The target was a protein-tyrosine-phosphatase from Pseudomonadota, or possibly one domain of it.

Target sequence: MSTYSILLVCTDNLCRSPTAEEVLRQKAIQHGLTDQVRVASAATHDFNTGEPVDFHAQKHAMRRGYDLSGLRARLLHADDFERFDLILAMEESNLLLLRLSCPQKYHDKLHYFTQYCSDPASQDVPDPFYGQPQDFEHVLDVIEDGCEGVLIAVNEEIDHDD

Starting minibinder sequence: MTNAEFMEMKYQELKAEFPNFPESEIKEIIREILELLKRKGISEPPRFQAIAAEYVLGMAIAKRLKIAAQ

Nothing was measured in a laboratory: every structure and every outcome was a computational prediction.

Round 1 made the replacement L65I in helix 3 of the binder, and it was predicted to be beneficial. Leucine had rested against target L76, H77 and S101, while isoleucine kept L76 and S101 and exchanged H77 for A78. The two side chains are equal in size and both nonpolar, so the gain probably came from shape, with isoleucine branching closer to the backbone. This variant became the current lead.

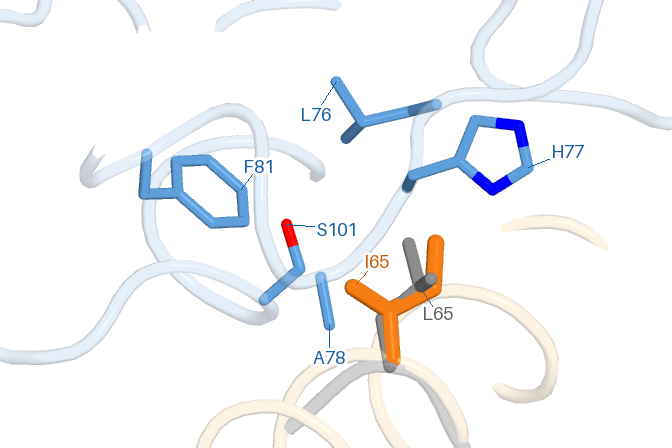
L65I near target L76, H77, A78 and S101, with the old side chain in gray, the new one in orange and target residues in blue. Each close-up shows one of several predicted models, with close polar atoms joined by dashes; a bond that most other predictions lack is treated as absent in the text.

Round 2 combined L36A in helix 2 with I65Q in helix 3, and the pair greatly underperformed the current lead in silico. Binder L36 had lain against target E92 and S93, and I65 against target L76, A78 and S101, but the variant could not be placed reliably. Shortening one hydrophobic side chain and making the other polar plausibly weakened both patches, although their shares could not be separated. Neither replacement was kept.

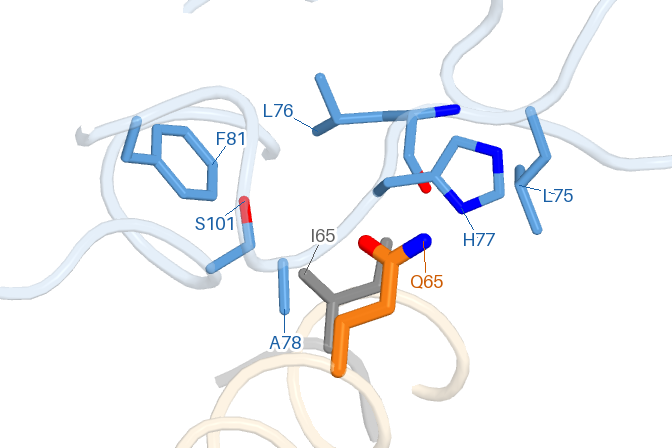
I65Q laid onto the earlier design's pose, near target L76, A78 and S101.

In round 3, L57I and I61N, both in helix 3, were together predicted to be deleterious. Isoleucine at 57 still met target H45 and F47. Binder I61, however, had fitted against target H45 and L75, and asparagine only grazed these and nearby residues. Binder E54 and A62 also lost contact with target F47 and L97, respectively. The polar amide at 61 seemed the likelier cause, and the pair was dropped.

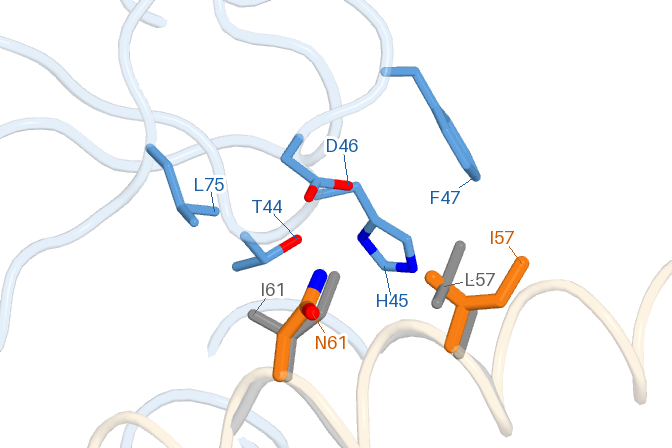
I61N and L57I beside target H45, D46, F47 and L75.

Round 4 tested K40N alone, in helix 2, and the prediction was strongly deleterious. The lysine had formed a salt bridge with target D124, and with asparagine no dependable binding arrangement emerged. Since asparagine is shorter and uncharged, the result suggested that this position needed reach, positive charge or both. Lysine stayed.

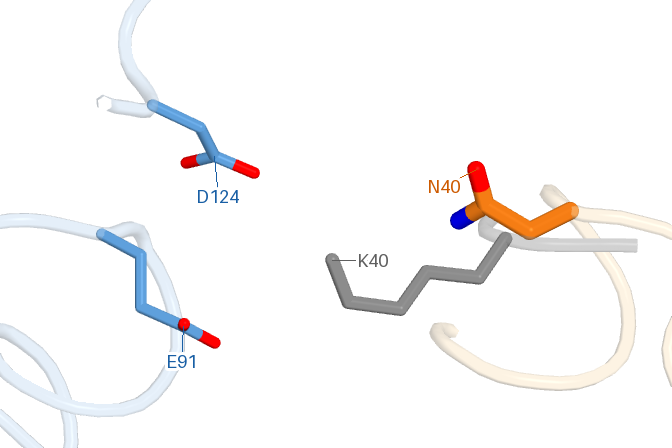
K40N superimposed on the earlier design's pose, with target E91 and D124.

Round 5 paired R39V in helix 2 with A69G near the end of helix 3, and it underperformed in silico by a wide margin. Arginine had made a salt bridge with target E92, whereas valine found no lasting partner. Alanine had sat against target A78 and P103, whereas glycine only brushed A78. Binder E54 also lost target F47. The missing charge, the missing methyl group and glycine's tendency to loosen helices could each have contributed. Both replacements were set aside.

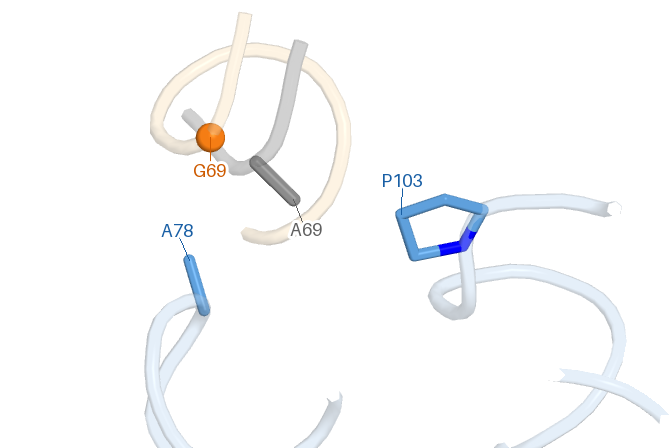
A69G next to target A78 and P103.

The replacements of round 6, E54H and A68F in helix 3, were predicted to be highly deleterious. Binder E54 had touched target H45 and F47 and made a backbone hydrogen bond to H45, while binder A68 had scarcely reached target A78. The variant's placement was too uncertain to show whether histidine disturbed the first site or the bulky phenyl ring crowded the second. The current lead stood.

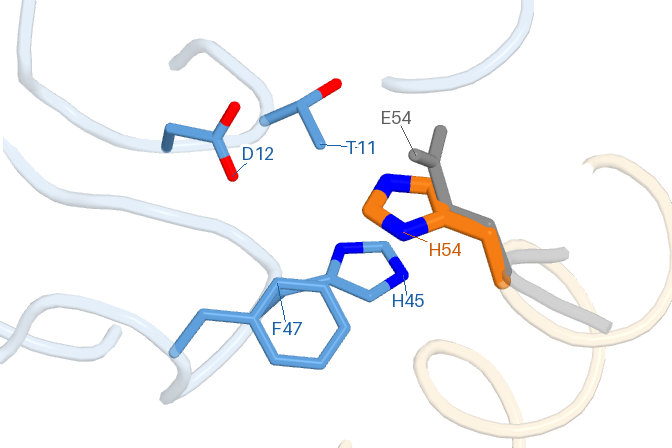
E54H among target T11, D12, H45 and F47.

Round 7 introduced only A62L, midway along helix 3, and it severely underperformed in silico. The alanine's methyl group had nestled against target L97, L100 and S101, and the leucine variant gave no trustworthy complex. Although these surroundings were largely hydrophobic, there was probably too little room for a larger side chain where the helix lay so close to the target. Alanine was retained.

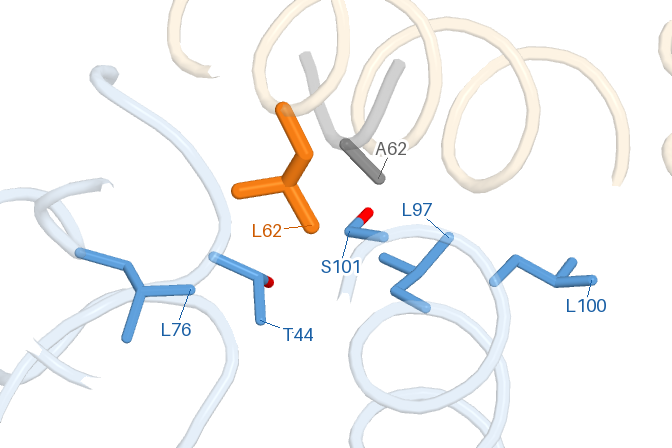
A62L with target L76, L97, L100 and S101.

Round 8 brought E54K and A69S into helix 3, with a deleterious predicted effect. Lysine preserved the glutamate's contacts with target H45 and F47, including the backbone hydrogen bond, and added a salt bridge to target D12. Serine made only glancing contact with target A78 and P103, where alanine had fitted closely. That looser fit may have been responsible, though neither replacement was tested alone. An extra salt bridge did not guarantee a better design, and the pair was discarded.

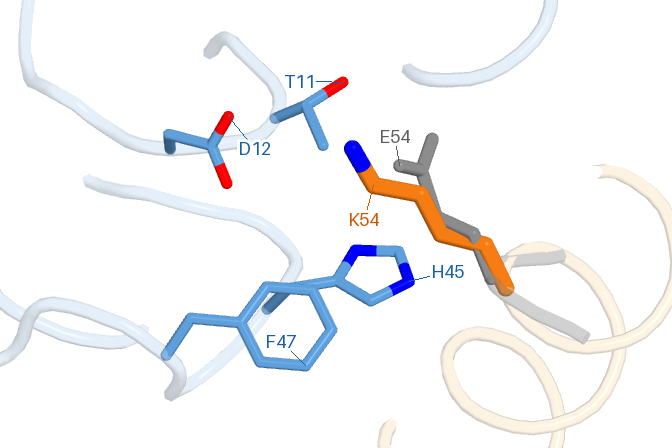
E54K facing target D12, H45 and F47.

In round 9, the helix 3 replacements A62G and A68S were predicted to be strongly deleterious. The variant had no reliable position on the target. Binder A68 had been marginal to the interface, so suspicion fell on glycine, which removed the methyl group facing target L97, L100 and S101 and may have made the helix more flexible. Read with round 7, this suggested a narrow size preference at 62. Neither replacement was carried forward.

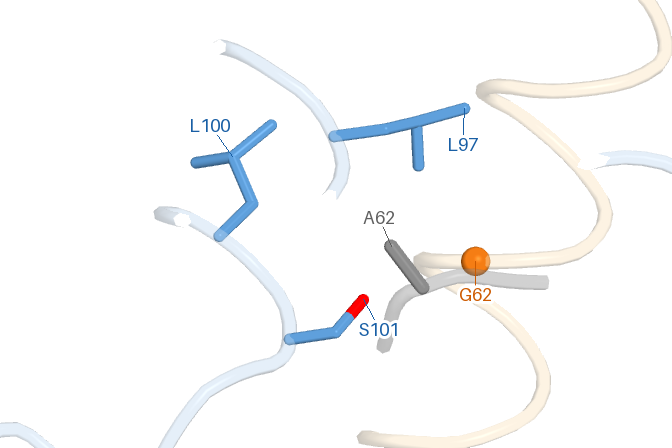
A62G opposite target L97, L100 and S101.

Round 10 joined Y55E in helix 3 to Q70D at the binder's C-terminus, and the variant heavily underperformed in silico. Tyrosine had leaned on target S93, while glutamine had had no consistent partner. No convincing complex was predicted afterward. Exchanging an aromatic ring for a carboxylate, which is costly to withdraw from water, was the more plausible cause. The current lead was unchanged.

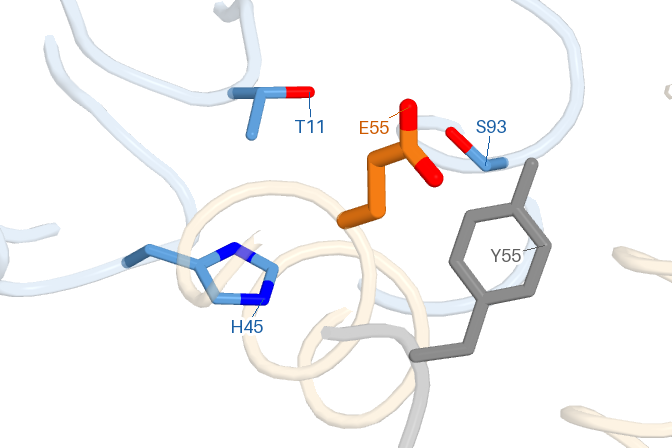
Y55E overlaid on the earlier design's pose, near target T11, H45 and S93.

Round 11 combined I33F in helix 2 with Y55F in helix 3, and it greatly outperformed the current lead in silico. Where tyrosine had met only target S93, phenylalanine also reached L96 and L97. Binder position 33, previously without a steady contact, now lightly touched target L96. Elsewhere, binder F21 and E25 gained contact with target L100, and binder E32 formed a salt bridge with target R99, while binder M59 and A62 lost target L96 and L97, respectively. Removing the hydroxyl may have let the ring settle among the target's leucines, but the credit belonged to the pair. Both entered the current lead.

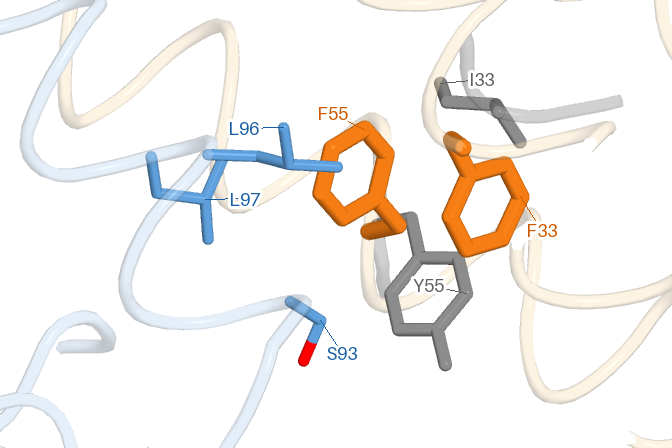
Y55F and I33F alongside target S93, L96 and L97.

For round 12, K40R in helix 2 and M59Q in helix 3 gave a severely deleterious prediction. Lysine had paired with target D124, and methionine had lain against target L97 and L100. The variant could not be positioned with confidence. Arginine preserved the charge, so a polar glutamine facing two leucines was the readier explanation, although arginine's different shape might also have mattered. Both were left behind.

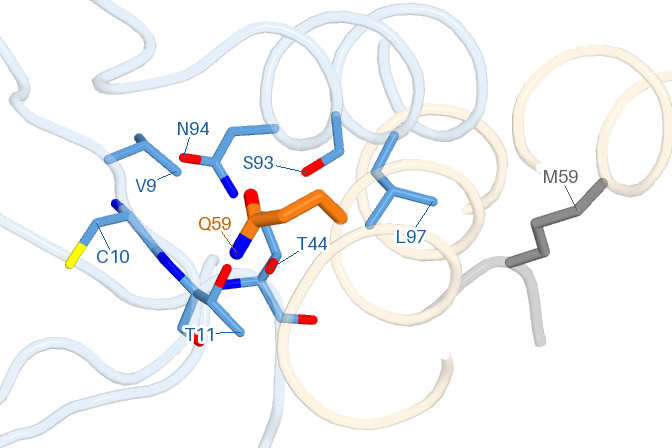
M59Q laid onto the earlier design's pose, with target T11, T44, S93, N94 and L97.

Round 13 tried E32D in helix 2 with M59V in helix 3, and the combination was predicted to be neutral. The shorter aspartate still touched target L96 but lost the salt bridge to R99, and binder E25 slipped away from target L100. Valine maintained methionine's contacts with target L97 and L100. The salt bridge therefore seemed dispensable, and a smaller nonpolar residue seemed adequate at 59. The current lead kept E32 and M59.

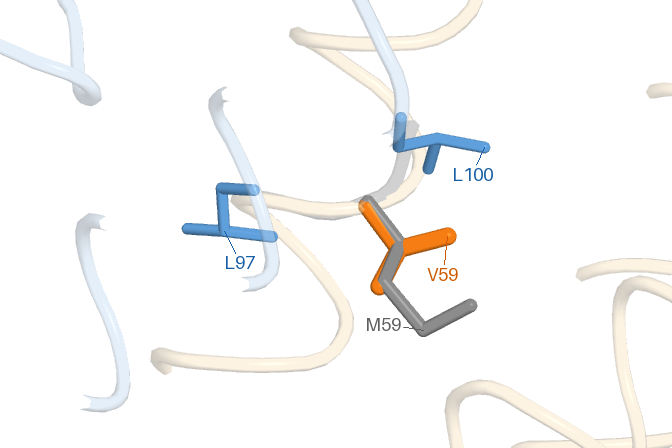
M59V beside target L97 and L100.

In round 14, L57Y and K63I were placed in helix 3, and the variant outperformed the current lead in silico. Tyrosine kept leucine's contacts with target H45 and F47 and also lay against D46, forming a hydrogen bond to it. Lysine at 63 had had no stable partner, whereas isoleucine reached target L100. Binder I29 gained target L96 and L100, and binder I61 gained target D46, while binder E25 and E54 fitted less closely against target L100 and H45, respectively. The new hydrogen bond and the wider nonpolar cover could both have helped, and the two replacements were carried forward.

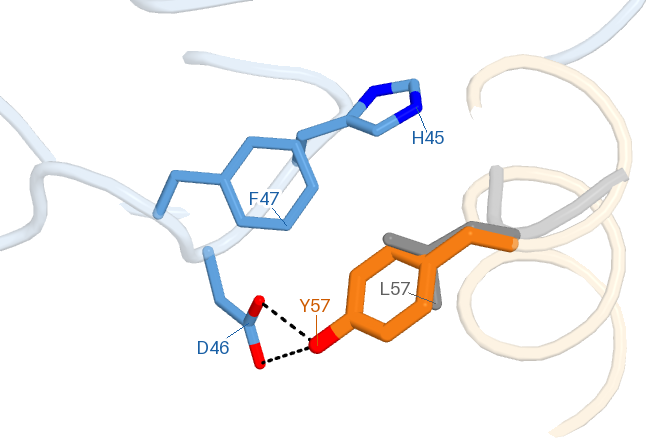
L57Y with target H45, D46 and F47.

Round 15 made K66R and A69N toward the end of helix 3, with a neutral predicted result. Lysine had stretched along target S101, C102 and P103, while arginine kept S101 and hydrogen-bonded to the backbone of target L100. Asparagine retained alanine's contacts with target A78 and P103 and added a hydrogen bond to the A78 backbone. Binder E54 lost target F47. The new bonds perhaps only offset the lost contacts, and the variant was not adopted.

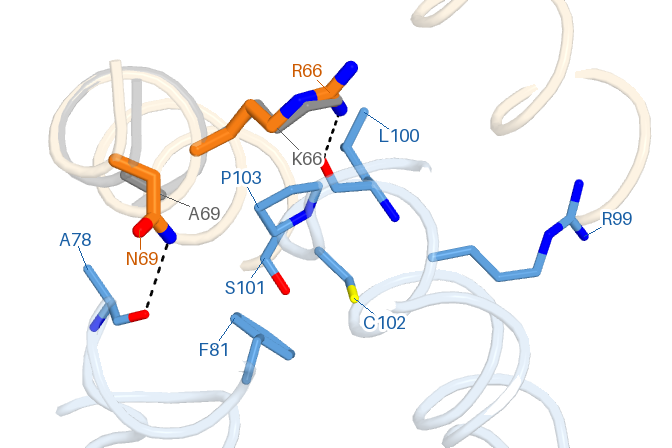
K66R and A69N near target A78, L100, S101, C102 and P103.

Round 16 coupled E25D in helix 2 with K66N in helix 3, and it performed about as well as the current lead in silico. Either acid at 25 merely skimmed target L100. Asparagine at 66, like arginine, kept target S101 and traded C102 and P103 for a hydrogen bond to the L100 backbone. Binder I29 gained target R99, while binder E54 came near the like charge of target D12. A positive charge at 66 appeared unnecessary, but the current lead remained as it was.

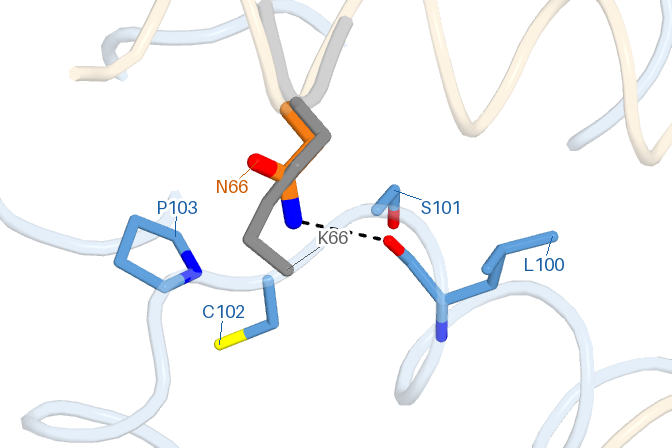
K66N next to target L100, S101, C102 and P103.

In round 17, E32Y in helix 2 and K66Y in helix 3 were predicted to be neutral. Tyrosine at 32 held the contact with target L96 without the salt bridge to R99. Tyrosine at 66 rested on target S101 and P103 but not C102. Both positions again seemed tolerant of different chemistry, and neither replacement was kept.

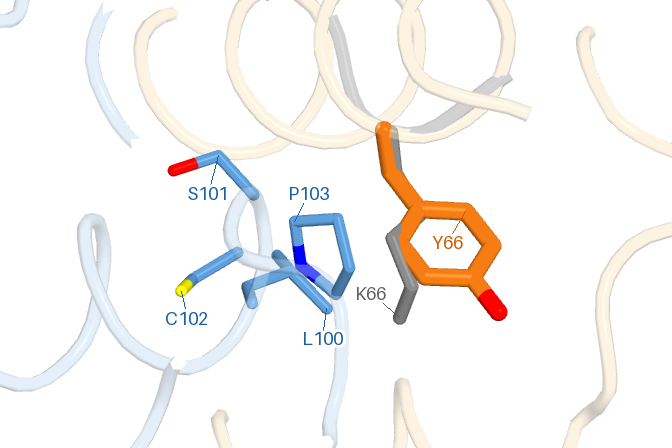
K66Y alongside target L100, S101, C102 and P103.

The best design overall was the one from round 14, which carried I33F, Y55F, L57Y, K63I and L65I. It far outperformed the starting design in silico, and its interface was predicted with confidence.

Final minibinder sequence: MTNAEFMEMKYQELKAEFPNFPESEIKEIIREFLELLKRKGISEPPRFQAIAAEFVYGMAIAIRIKIAAQ

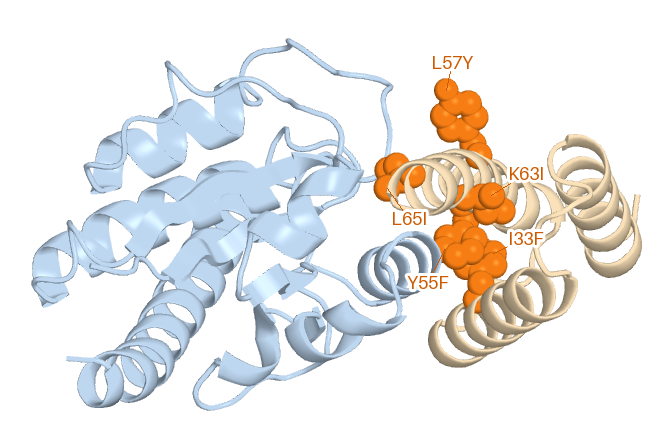
The whole final complex, with the target in pale blue, the binder in pale orange and the side chains that differ from the start as orange spheres.

For this target, the predictions favored a mostly nonpolar face on binder helix 3. Against target L96, L97 and L100, that meant phenylalanine at binder position 55, methionine or valine at 59, a small alanine at 62 and isoleucine at 63, supported by binder F21, I29 and perhaps F33. Isoleucines at 61 and 65 suited the target surface from L75 to A78. Around target H45, D46 and F47, the preferred design offered a tyrosine at 57 and backbone hydrogen bonds from E54 and G58. On helix 2, the predictions favored lysine at 40 opposite target D124 and, on evidence from paired replacements only, L36 and R39 against target E92.

Binder positions 32 and 66 accepted varied side chains, and alanine or asparagine maintained the contact at 69. The changes to avoid, according to the predictions, were added bulk at 62 and a short, uncharged residue at 40. Less certainly, because they came in pairs, the predictions also disfavored acids or amides in place of the hydrophobic residues at 55, 59, 61 and 65, histidine or lysine at 54, glycine at 62, and glycine or serine at 69.